Engineer: The site is a strand edge on dihydrofolate reductase from Erysipelothrix, where greasy and charged side chains sit close together. How does a 65-residue minibinder cover the former while accommodating the latter?

The target sequence is: MITCIAAMNQYGTIGRDGVMPWHSSEDLKHFKSYTMGKDLCMGRVTYEGLPQKLRGRNIHVITTDTTYPNSIQDINAFFKTYKNSEKECVVCGGGTIYELLLPICDKLVLSFIKDNDVIGDTYFPSFSINEFRIKEMREFKEYNLVIYERVI

The starting binder is: SLVKFFKQLALQLFRNVDNPESFSFRVRIIFDDDDDDENRIAYVLITLYQTKDGKKRIRIRLIYE

Predicted complex (target, then binder):
């Protein structure tokens, strides 16, 4: 199973100048809870922005730089092991990584941060009803959680 | 409200579909109730459709189990 996890504002903004343009302790707690004990996949910029105490996860970095821990050099070979598997890999961004991997994701776990109108430079990629359906929504104080599942 | 947010999100998902098909699917919605320790849960049937004049619309029907 391949899952995208992302947080965005109402416009789909996920970043501005390499950082998230909001603060949400509830969303950070959600991210830590969802990713615990799982395999993660992310780009270099996202990896460098992570809290140093993100323990209990196997982090894989999509980069040409082999000095990164568990760098991914062959994307197709790496994700083949998660296709039709109960084992989950969680794609954590950034925007280029979401764009690249969205076509192979089975599930989207999206947080929509309330009361943020920032115009960013990086957005979550577009998708349609022909690709994903909304399966669950949950309201929190600082954000809304939306679970999507792939149709095709 | 959460319902307004959901409607906007569902219509956005339908926005770029050029085929006038209708889509029906079930959604579990969990509401935050500020006056209660427990969340409220609704199961809804969502219908996305296009009118003859090309307008995209959503119908939400509450389902009880």
């Amino acid at each position: 199973m391949i899952t995208c996890i992302a947080a965005m504002n109402q416009y789909g903004t996920i970043g501005r100048d390499g950082v998230m343009p909001w603060h949400s302790s509830e969303d950070l707690k959600h991210f830590k809870s969802y990713t615990m004990g799982k395999d993660l996949c992310m780009g270099r910029v996202t990896y460098e922005g992570l809290p140093q105490k993100l323990r209990g996860r196997n982090i894989h970095v999509i980069t040409t730089d082999t000095t990164y821990p568990n760098s991914i050099q062959d994307i197709n070979a790496f994700f083949k092991t998660y296709k039709n598997s109960e084992k989950e890999c969680v794609v954590c961004g950034g925007g280029t990584i979401y764009e690249l991997l969205l076509p192979i994701c089975d599930k989207l776990v999206l947080s929509f941060i309330k009361d943020n109108d920032v115009i960013g430079d990086t957005y979550f990629p577009s998708f349609s009803i022909n690709e994903f359906r909304i399966k669950e929504m949950r309201e929190f104080k600082e954000y809304n959680l939306v679970i999507y599942e792939r149709v095709i | 409200s959460l319902v307004k947010f959901f409607k906007q999100l569902a219509l956005q998902l339908f926005r770029n579909v050029d085929n006038p098909e209708s889509f029906s699917f079930r959604v579990r919605i969990i509401f935050d109730d500020d006056d209660d320790d427990e969340n409220r849960i609704a199961y809804v049937l969502i219908t996305l459709y296009q009118t003859k004049d090309g307008k995209k619309r959503i119908r939400i029907r509450l389902i009880y189990e």

Analyst: Every structure and binding outcome here is computed, not measured. The binder starts with its first helix against the target's Phe112, Ile134 and Val146, and its first strand hydrogen-bonded to the backbone from Lys135 to Glu139. Residues numbered above 100 are the target's; the rest are the binder's unless stated. Each candidate is compared with the incumbent, the best design so far.

Engineer: What does Ala10 to Thr do in the helix?

Analyst: It is predicted to be deleterious. Alanine grazes Ile134, and threonine adds only a faint touch on Ile129. Val17 gains Asn130, but Leu13 loses Ser128 and its backbone hydrogen bond to Ile129. The branched side chain may unsettle this end of the helix.

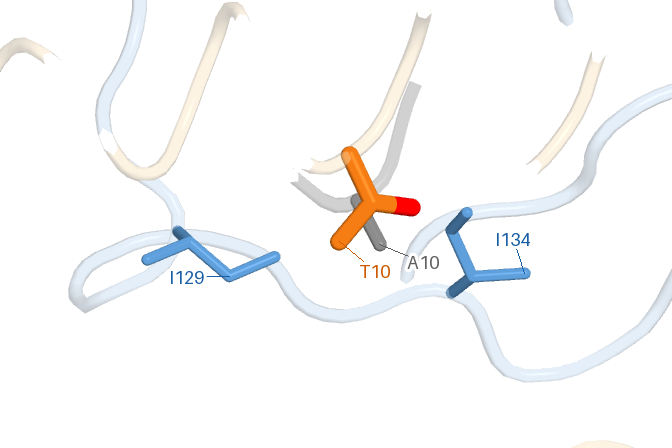
Ala10 to Thr near Ile129 and Ile134, with the old side chain gray, the new orange and target residues blue. Each close-up shows one of several predicted models, with close polar atoms joined by dashes; the description keeps to bonds found in a majority of the models.

Engineer: And Leu2 to Ala, Leu13 to Tyr and Val17 to Leu together?

Analyst: That candidate is far less likely to bind, by the model, and has no reliable placement. In the incumbent, helix residue Leu2 meets Met137 and Glu139, Leu13 nestles against Phe127, Ile129 and Tyr148, and loop residue Val17 skims the target. This result cannot separate the substitutions.

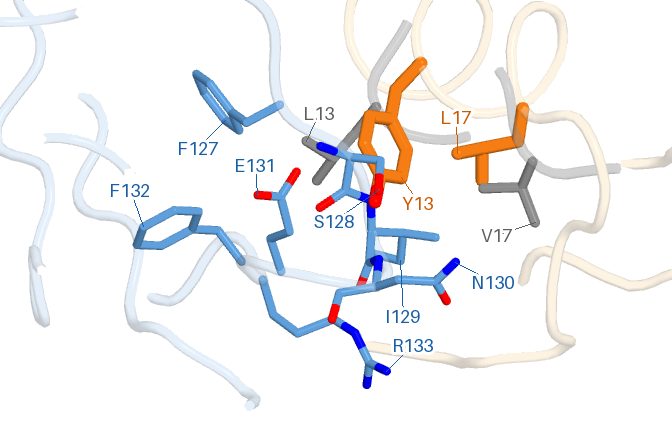
Leu13 to Tyr and Val17 to Leu, overlaid on the earlier pose beside target residues Phe127 to Arg133.

Engineer: What about Leu48 to His, on the second strand?

Analyst: It is expected to hurt. Leucine rests on Ile129, whereas the more polar histidine finds no lasting partner. Gln8 gains a hydrogen bond to the target's Gln10, but Phe6 and Leu9 both lose Ile134, suggesting that the helix shifts.

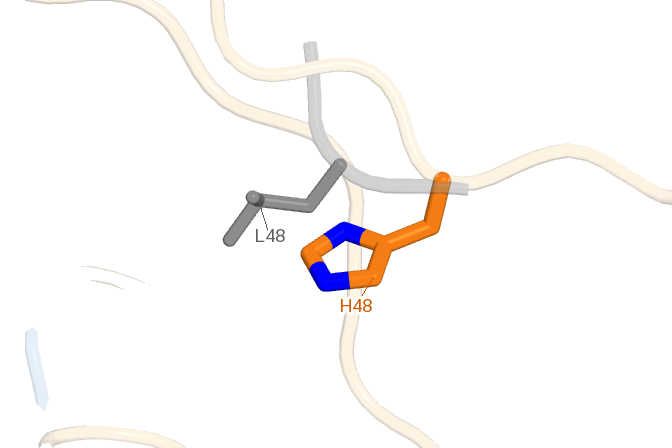
Leu48 to His, with the old binder overlaid on the new pose and no target residue close enough to draw.

Engineer: How does Phe6 to Leu fare in the helix?

Analyst: It is predicted to be beneficial, and becomes the incumbent. Both side chains contact Ile134 and Met137, so the partners alone do not explain the gain. Leucine may fit between these nonpolar residues more comfortably than a rigid ring.

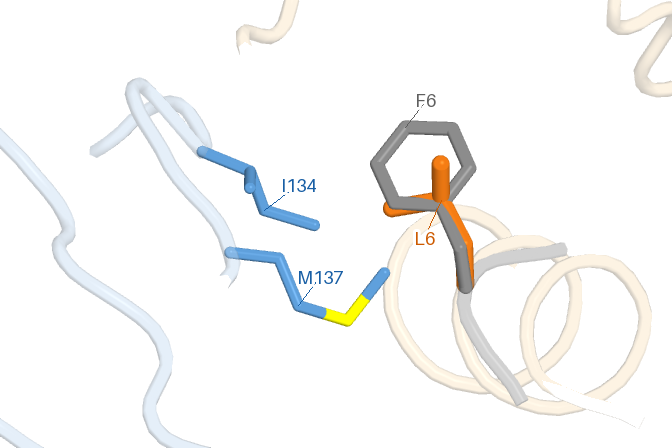
Phe6 to Leu beside the target's Ile134 and Met137.

Engineer: One helical turn along, what of Leu9 to Val?

Analyst: It comes out far behind in the prediction. Leucine reaches Phe112, Ile134 and Val146, while valine only brushes Met137. Leu13 also stops resting on Ile129, and Arg28 on Glu136. Valine, shorter and less suited to helices, probably cannot fill this hydrophobic patch.

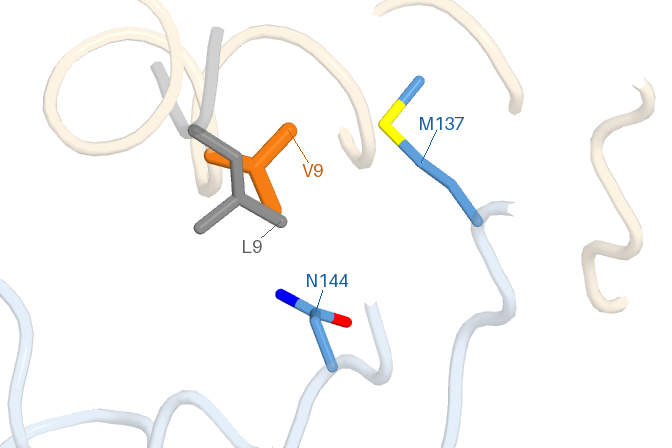
Leu9 to Val near Met137 and Asn144, with the old binder overlaid on the new pose.

Engineer: Take Val27 to Gln, Ile29 to Phe and Asp32 to Tyr, all on the first strand.

Analyst: Together they are expected to hurt badly. Gln27 keeps Ile134, trades Glu136 for Met137 and hydrogen-bonds to the Lys135 backbone. Phe29 spreads across Met137 to Glu139, and Tyr32 makes a backbone hydrogen bond to Glu139. Yet Leu2 and Phe5 lose Met137, so the strand may gain at the helix's expense.

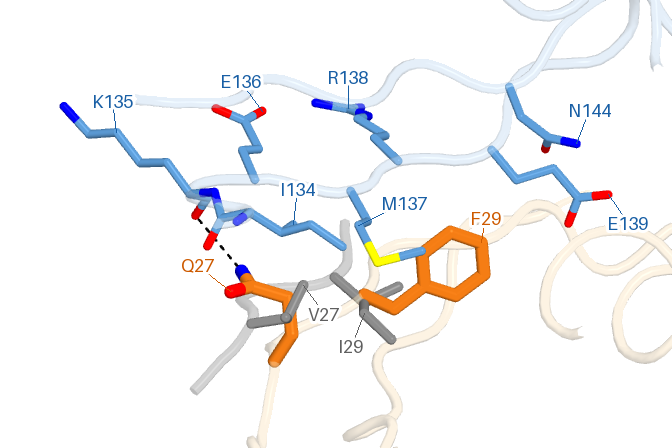
Val27 to Gln and Ile29 to Phe along target residues Ile134 to Glu139.

Engineer: What happens with Phe5 to Met, Leu6 to Asp and Leu48 to Tyr?

Analyst: The set is predicted to be strongly deleterious, leaving the binding position uncertain. The incumbent's Phe5 covers Phe112, Met137 and Asn144, and its Leu48 meets Ile129. Aspartate would put a charge against Ile134 and Met137, a plausible cost, though not an isolated one.

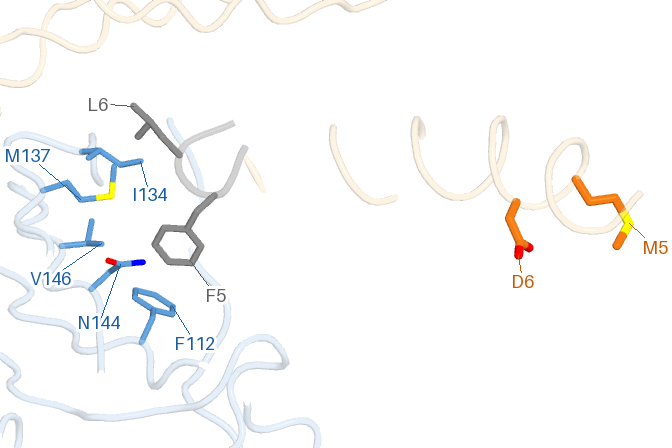
Phe5 to Met and Leu6 to Asp, overlaid on the earlier pose near Phe112, Ile134 and Met137.

Engineer: And Leu2 to Phe, Phe5 to Tyr and Ile30 to Val?

Analyst: By the model, binding is much less likely, and no dependable arrangement emerges. The substitutions add bulk near Met137, introduce a hydroxyl near Phe112, and shorten a strand side chain lying on Glu136 and Arg138. Any could contribute.

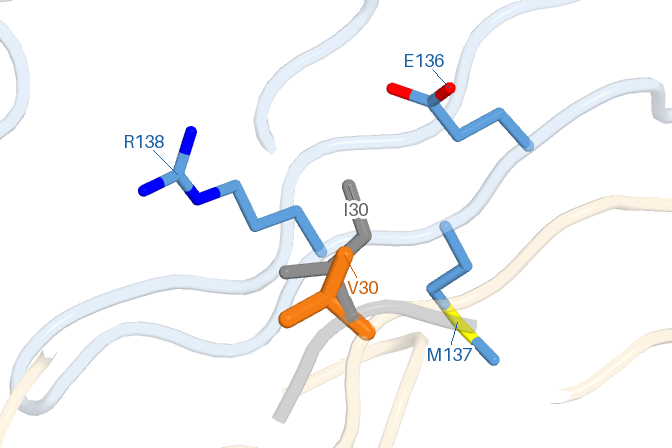
Ile30 to Val, overlaid on the earlier pose beside Glu136, Met137 and Arg138.

Engineer: Consider Leu2 to Asn, Leu6 to Ile and, in a loop, Asn39 to Gln.

Analyst: This candidate comes out behind in the prediction. Asn2 retains Met137 and Glu139, and residue 39 only skims Arg138 either way. Ile6 keeps Met137 but loses Ile134, which suggests that side-chain shape matters there, although the substitutions are not separated.

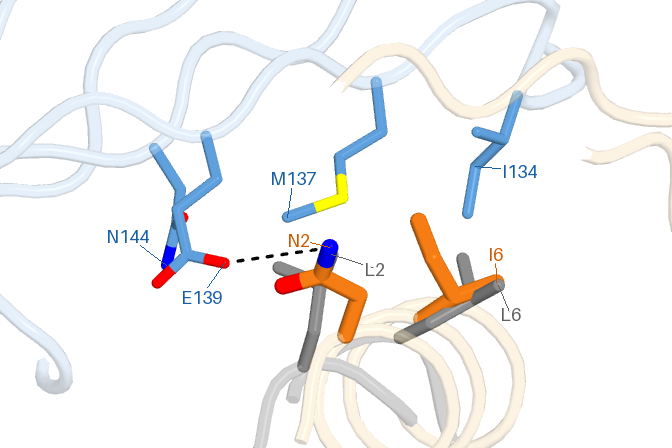
Leu2 to Asn and Leu6 to Ile near Ile134, Met137 and Glu139.

Engineer: What does Leu6 to Val do alone?

Analyst: It is expected to hurt greatly, and the binder cannot be placed with confidence. Valine may be too short to bridge Ile134 and Met137. Like isoleucine, it also branches next to the backbone, which neither leucine nor phenylalanine does.

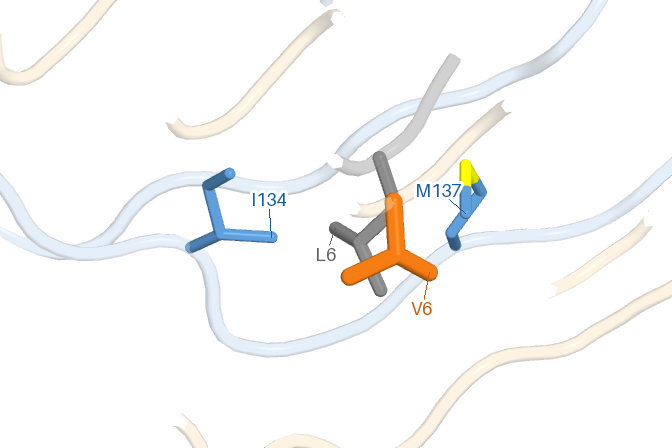
Leu6 to Val, overlaid on the earlier pose beside Ile134 and Met137.

Engineer: How about Leu9 to Asn, Asp32 to Pro and Leu48 to Lys?

Analyst: The combination is predicted to be highly deleterious, with no trustworthy complex. Polar groups replace the leucines facing Phe112 and Ile129, and proline removes a backbone hydrogen-bond donor near Glu139. Each is a plausible liability.

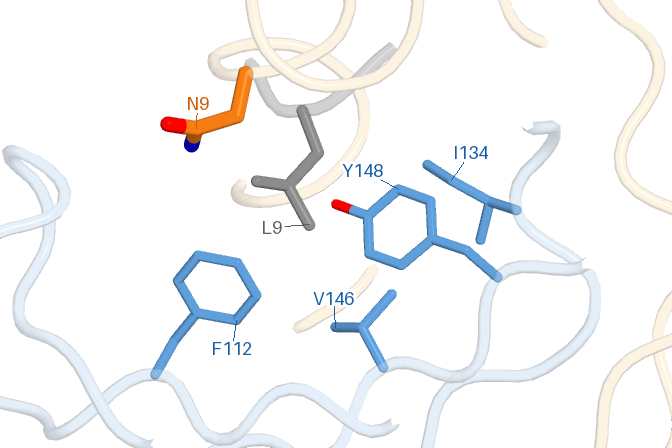
Leu9 to Asn, overlaid on the earlier pose near Phe112, Ile134, Val146 and Tyr148.

Engineer: And Ile30 to Asp?

Analyst: It falls far behind in the prediction, without a settled binding position. Isoleucine lies on Glu136 and Arg138 while its backbone pairs with Met137 and Glu139. Aspartate favors strands less and may be repelled by the glutamates, despite the nearby arginine.

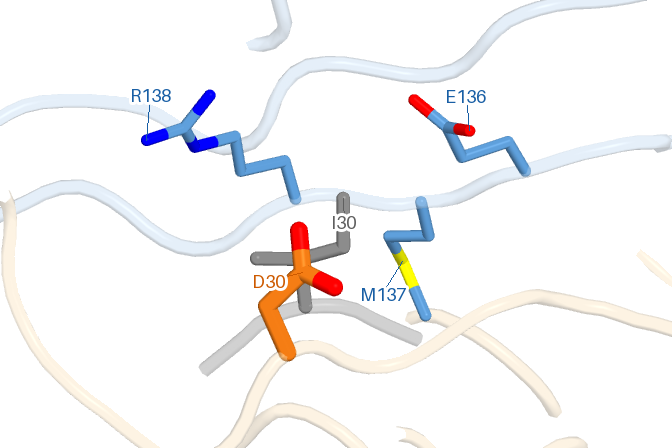
Ile30 to Asp, overlaid on the earlier pose beside Glu136, Met137 and Arg138.

Engineer: What of Leu2 to Ala, Arg28 to Lys and Leu48 to Tyr?

Analyst: This candidate is more likely to bind, by the model, and all three substitutions carry forward in the new incumbent. Ala2 now only grazes Met137 and Glu139. On the first strand, Lys28 keeps the backbone bonds to Lys135 and Met137 and still touches Glu136, but without the salt bridge. Tyr48 retains Ile129, while Phe25 loses Ile134. These contacts do not explain the gain, and no substitution can take the credit alone.

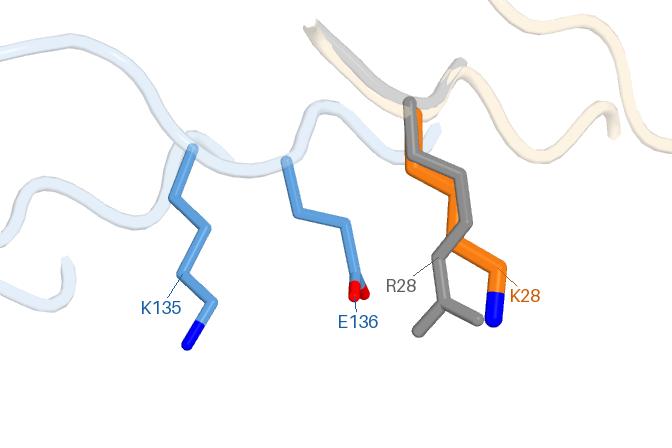
Arg28 to Lys beside the target's Lys135 and Glu136.

Engineer: How does Ile30 to Tyr compare?

Analyst: It is predicted to be deleterious. Tyrosine preserves the backbone pairing and Arg138 contact and adds Glu136, but Lys28 loses its hold on that glutamate. The ring may displace its neighbor, outweighing the contacts gained elsewhere.

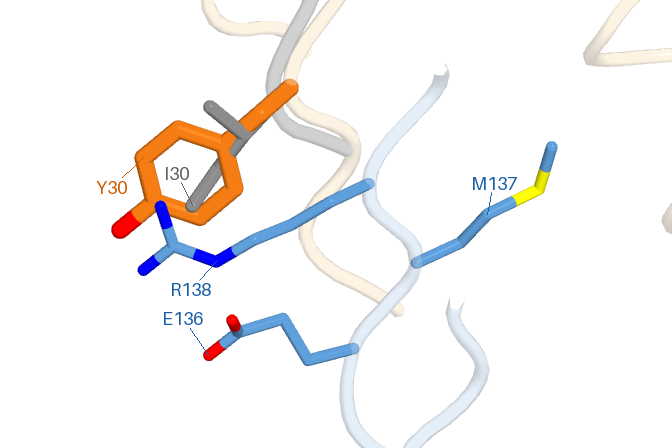
Ile30 to Tyr beside Glu136, Met137 and Arg138.

Engineer: And Asp32 to Lys?

Analyst: It is expected to hurt. The incumbent's Asp32 pairs backbone to backbone with Glu139. Lysine keeps that bond and also leans on Glu139 and Phe140. A positive charge beside glutamate looks attractive, so the contacts leave this loss unexplained.

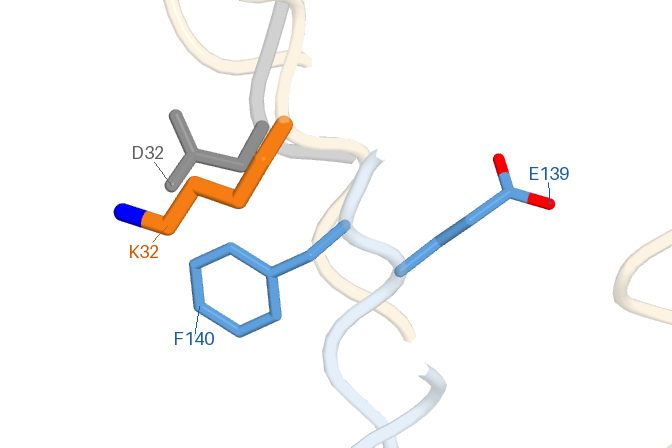
Asp32 to Lys near the target's Glu139 and Phe140.

Engineer: What does Leu13 to Tyr do by itself?

Analyst: Binding becomes far less likely, by the model. Leucine fits among Phe127, Ser128, Ile129, Ile134 and Tyr148. Tyrosine keeps only Phe127 and the backbone bond to Ile129, so its ring is probably too large for this recess.

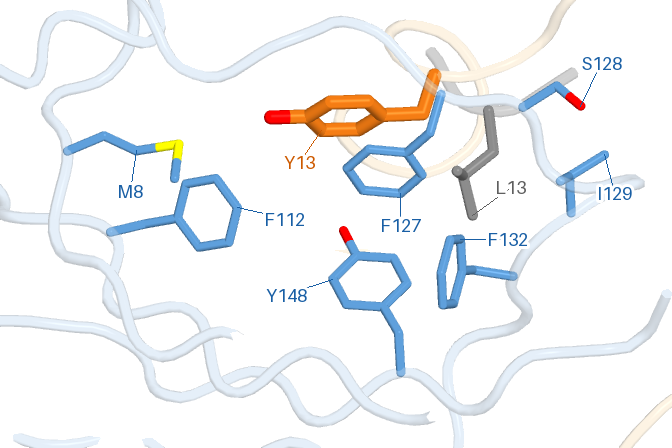
Leu13 to Tyr among target residues including Phe127, Ile129 and Tyr148.

Engineer: Suppose Leu13 to Gln accompanies Ile30 to Tyr and Asp32 to Lys.

Analyst: That comes out behind in the prediction. Gln13 touches Phe127 and hydrogen-bonds to Tyr148, but gives up both isoleucines, including the backbone bond to Ile129. Tyr30 again takes Glu136 as Lys28 loses it, and Lys32 lies against Glu139. Those two are each unfavorable alone, so glutamine's share is unclear.

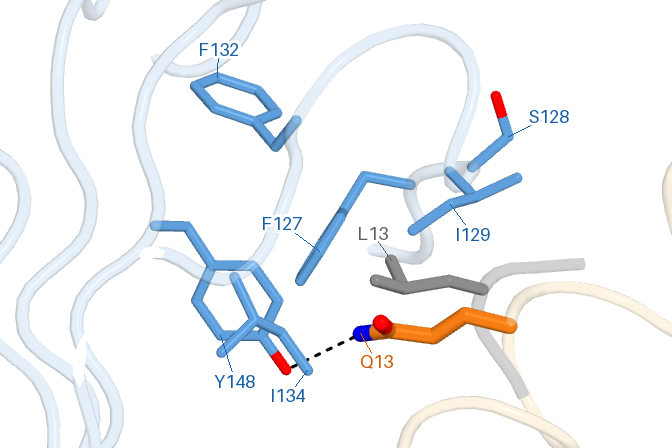
Leu13 to Gln near Phe127, Ile129, Ile134 and Tyr148.

Engineer: What about Ile29 to Val?

Analyst: It is predicted to be strongly deleterious. Both residues merely brush Met137, and Phe23 and Phe25 even gain contacts, so the interface offers no clear explanation. The missing carbon might matter inside the binder's own fold.

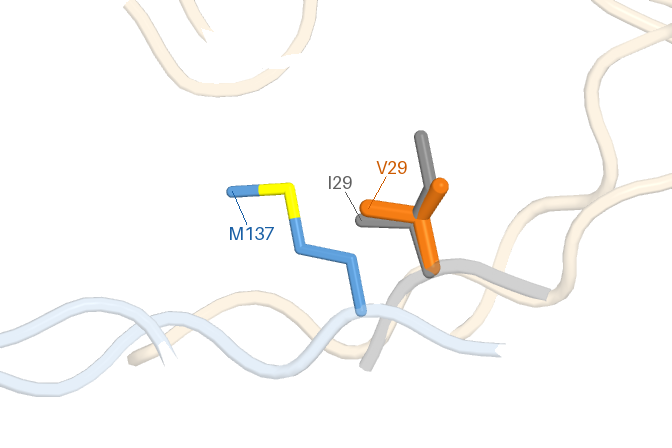
Ile29 to Val beside the target's Met137.

Engineer: And Leu13 to Gln with Phe23 to Val and Ile29 to Val?

Analyst: The trio is expected to hurt, though less than Val29 alone. Gln13 keeps only Phe127 and Tyr148. On the first strand, Val23 gives up Ile129 and just grazes Arg133, while Val29 still skims Met137. Val17 also loses Asn130. Thinner coverage of Ile129 may be a cost, but the milder loss is unexplained.

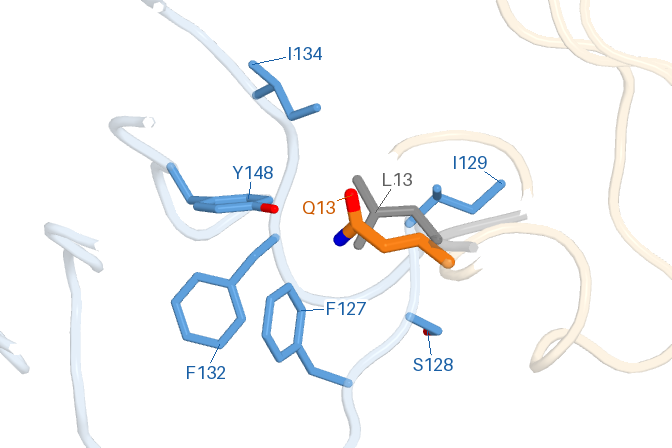
Leu13 to Gln near the target's Phe127, Ile129 and Tyr148.

Engineer: Which design stands as the best overall?

Analyst: The incumbent carrying Leu2 to Ala, Phe6 to Leu, Arg28 to Lys and Leu48 to Tyr. It is far more likely to bind than the start, by the model, and its predicted interface is confident.

Its sequence is: SAVKFLKQLALQLFRNVDNPESFSFRVKIIFDDDDDDENRIAYVLITYYQTKDGKKRIRIRLIYE

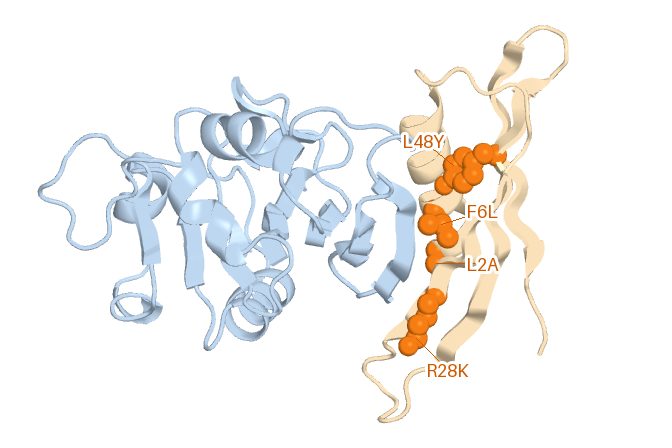
The whole final complex, with the target pale blue, the binder pale orange and side chains differing from the start as orange spheres.

Engineer: So what does this target want from a binder?

Analyst: The predictions favor a closely fitted nonpolar helix face beside a paired strand. On the helix, they favor leucine at 6 against Ile134 and Met137, at 9 against Phe112 and Val146, and at 13 among Phe127, Ile129 and Tyr148. Phe5 completes that face, although it is never varied alone, and position 2 can be small.

On the strand, the backbone at 28, 30 and 32 pairs with the target from Lys135 to Glu139. The predictions favor isoleucine at 29 and 30 and aspartate at 32, while a salt bridge at 28 appears dispensable. Phe23, Phe25 and either leucine or tyrosine at 48 cover Ile129.

They disfavor valine at 6, 9 or 29, threonine at 10, tyrosine at 13 or 30, aspartate at 30, lysine at 32 and histidine at 48. Added contacts alone are a poor guide, since several candidates gain them and still fall behind in the prediction.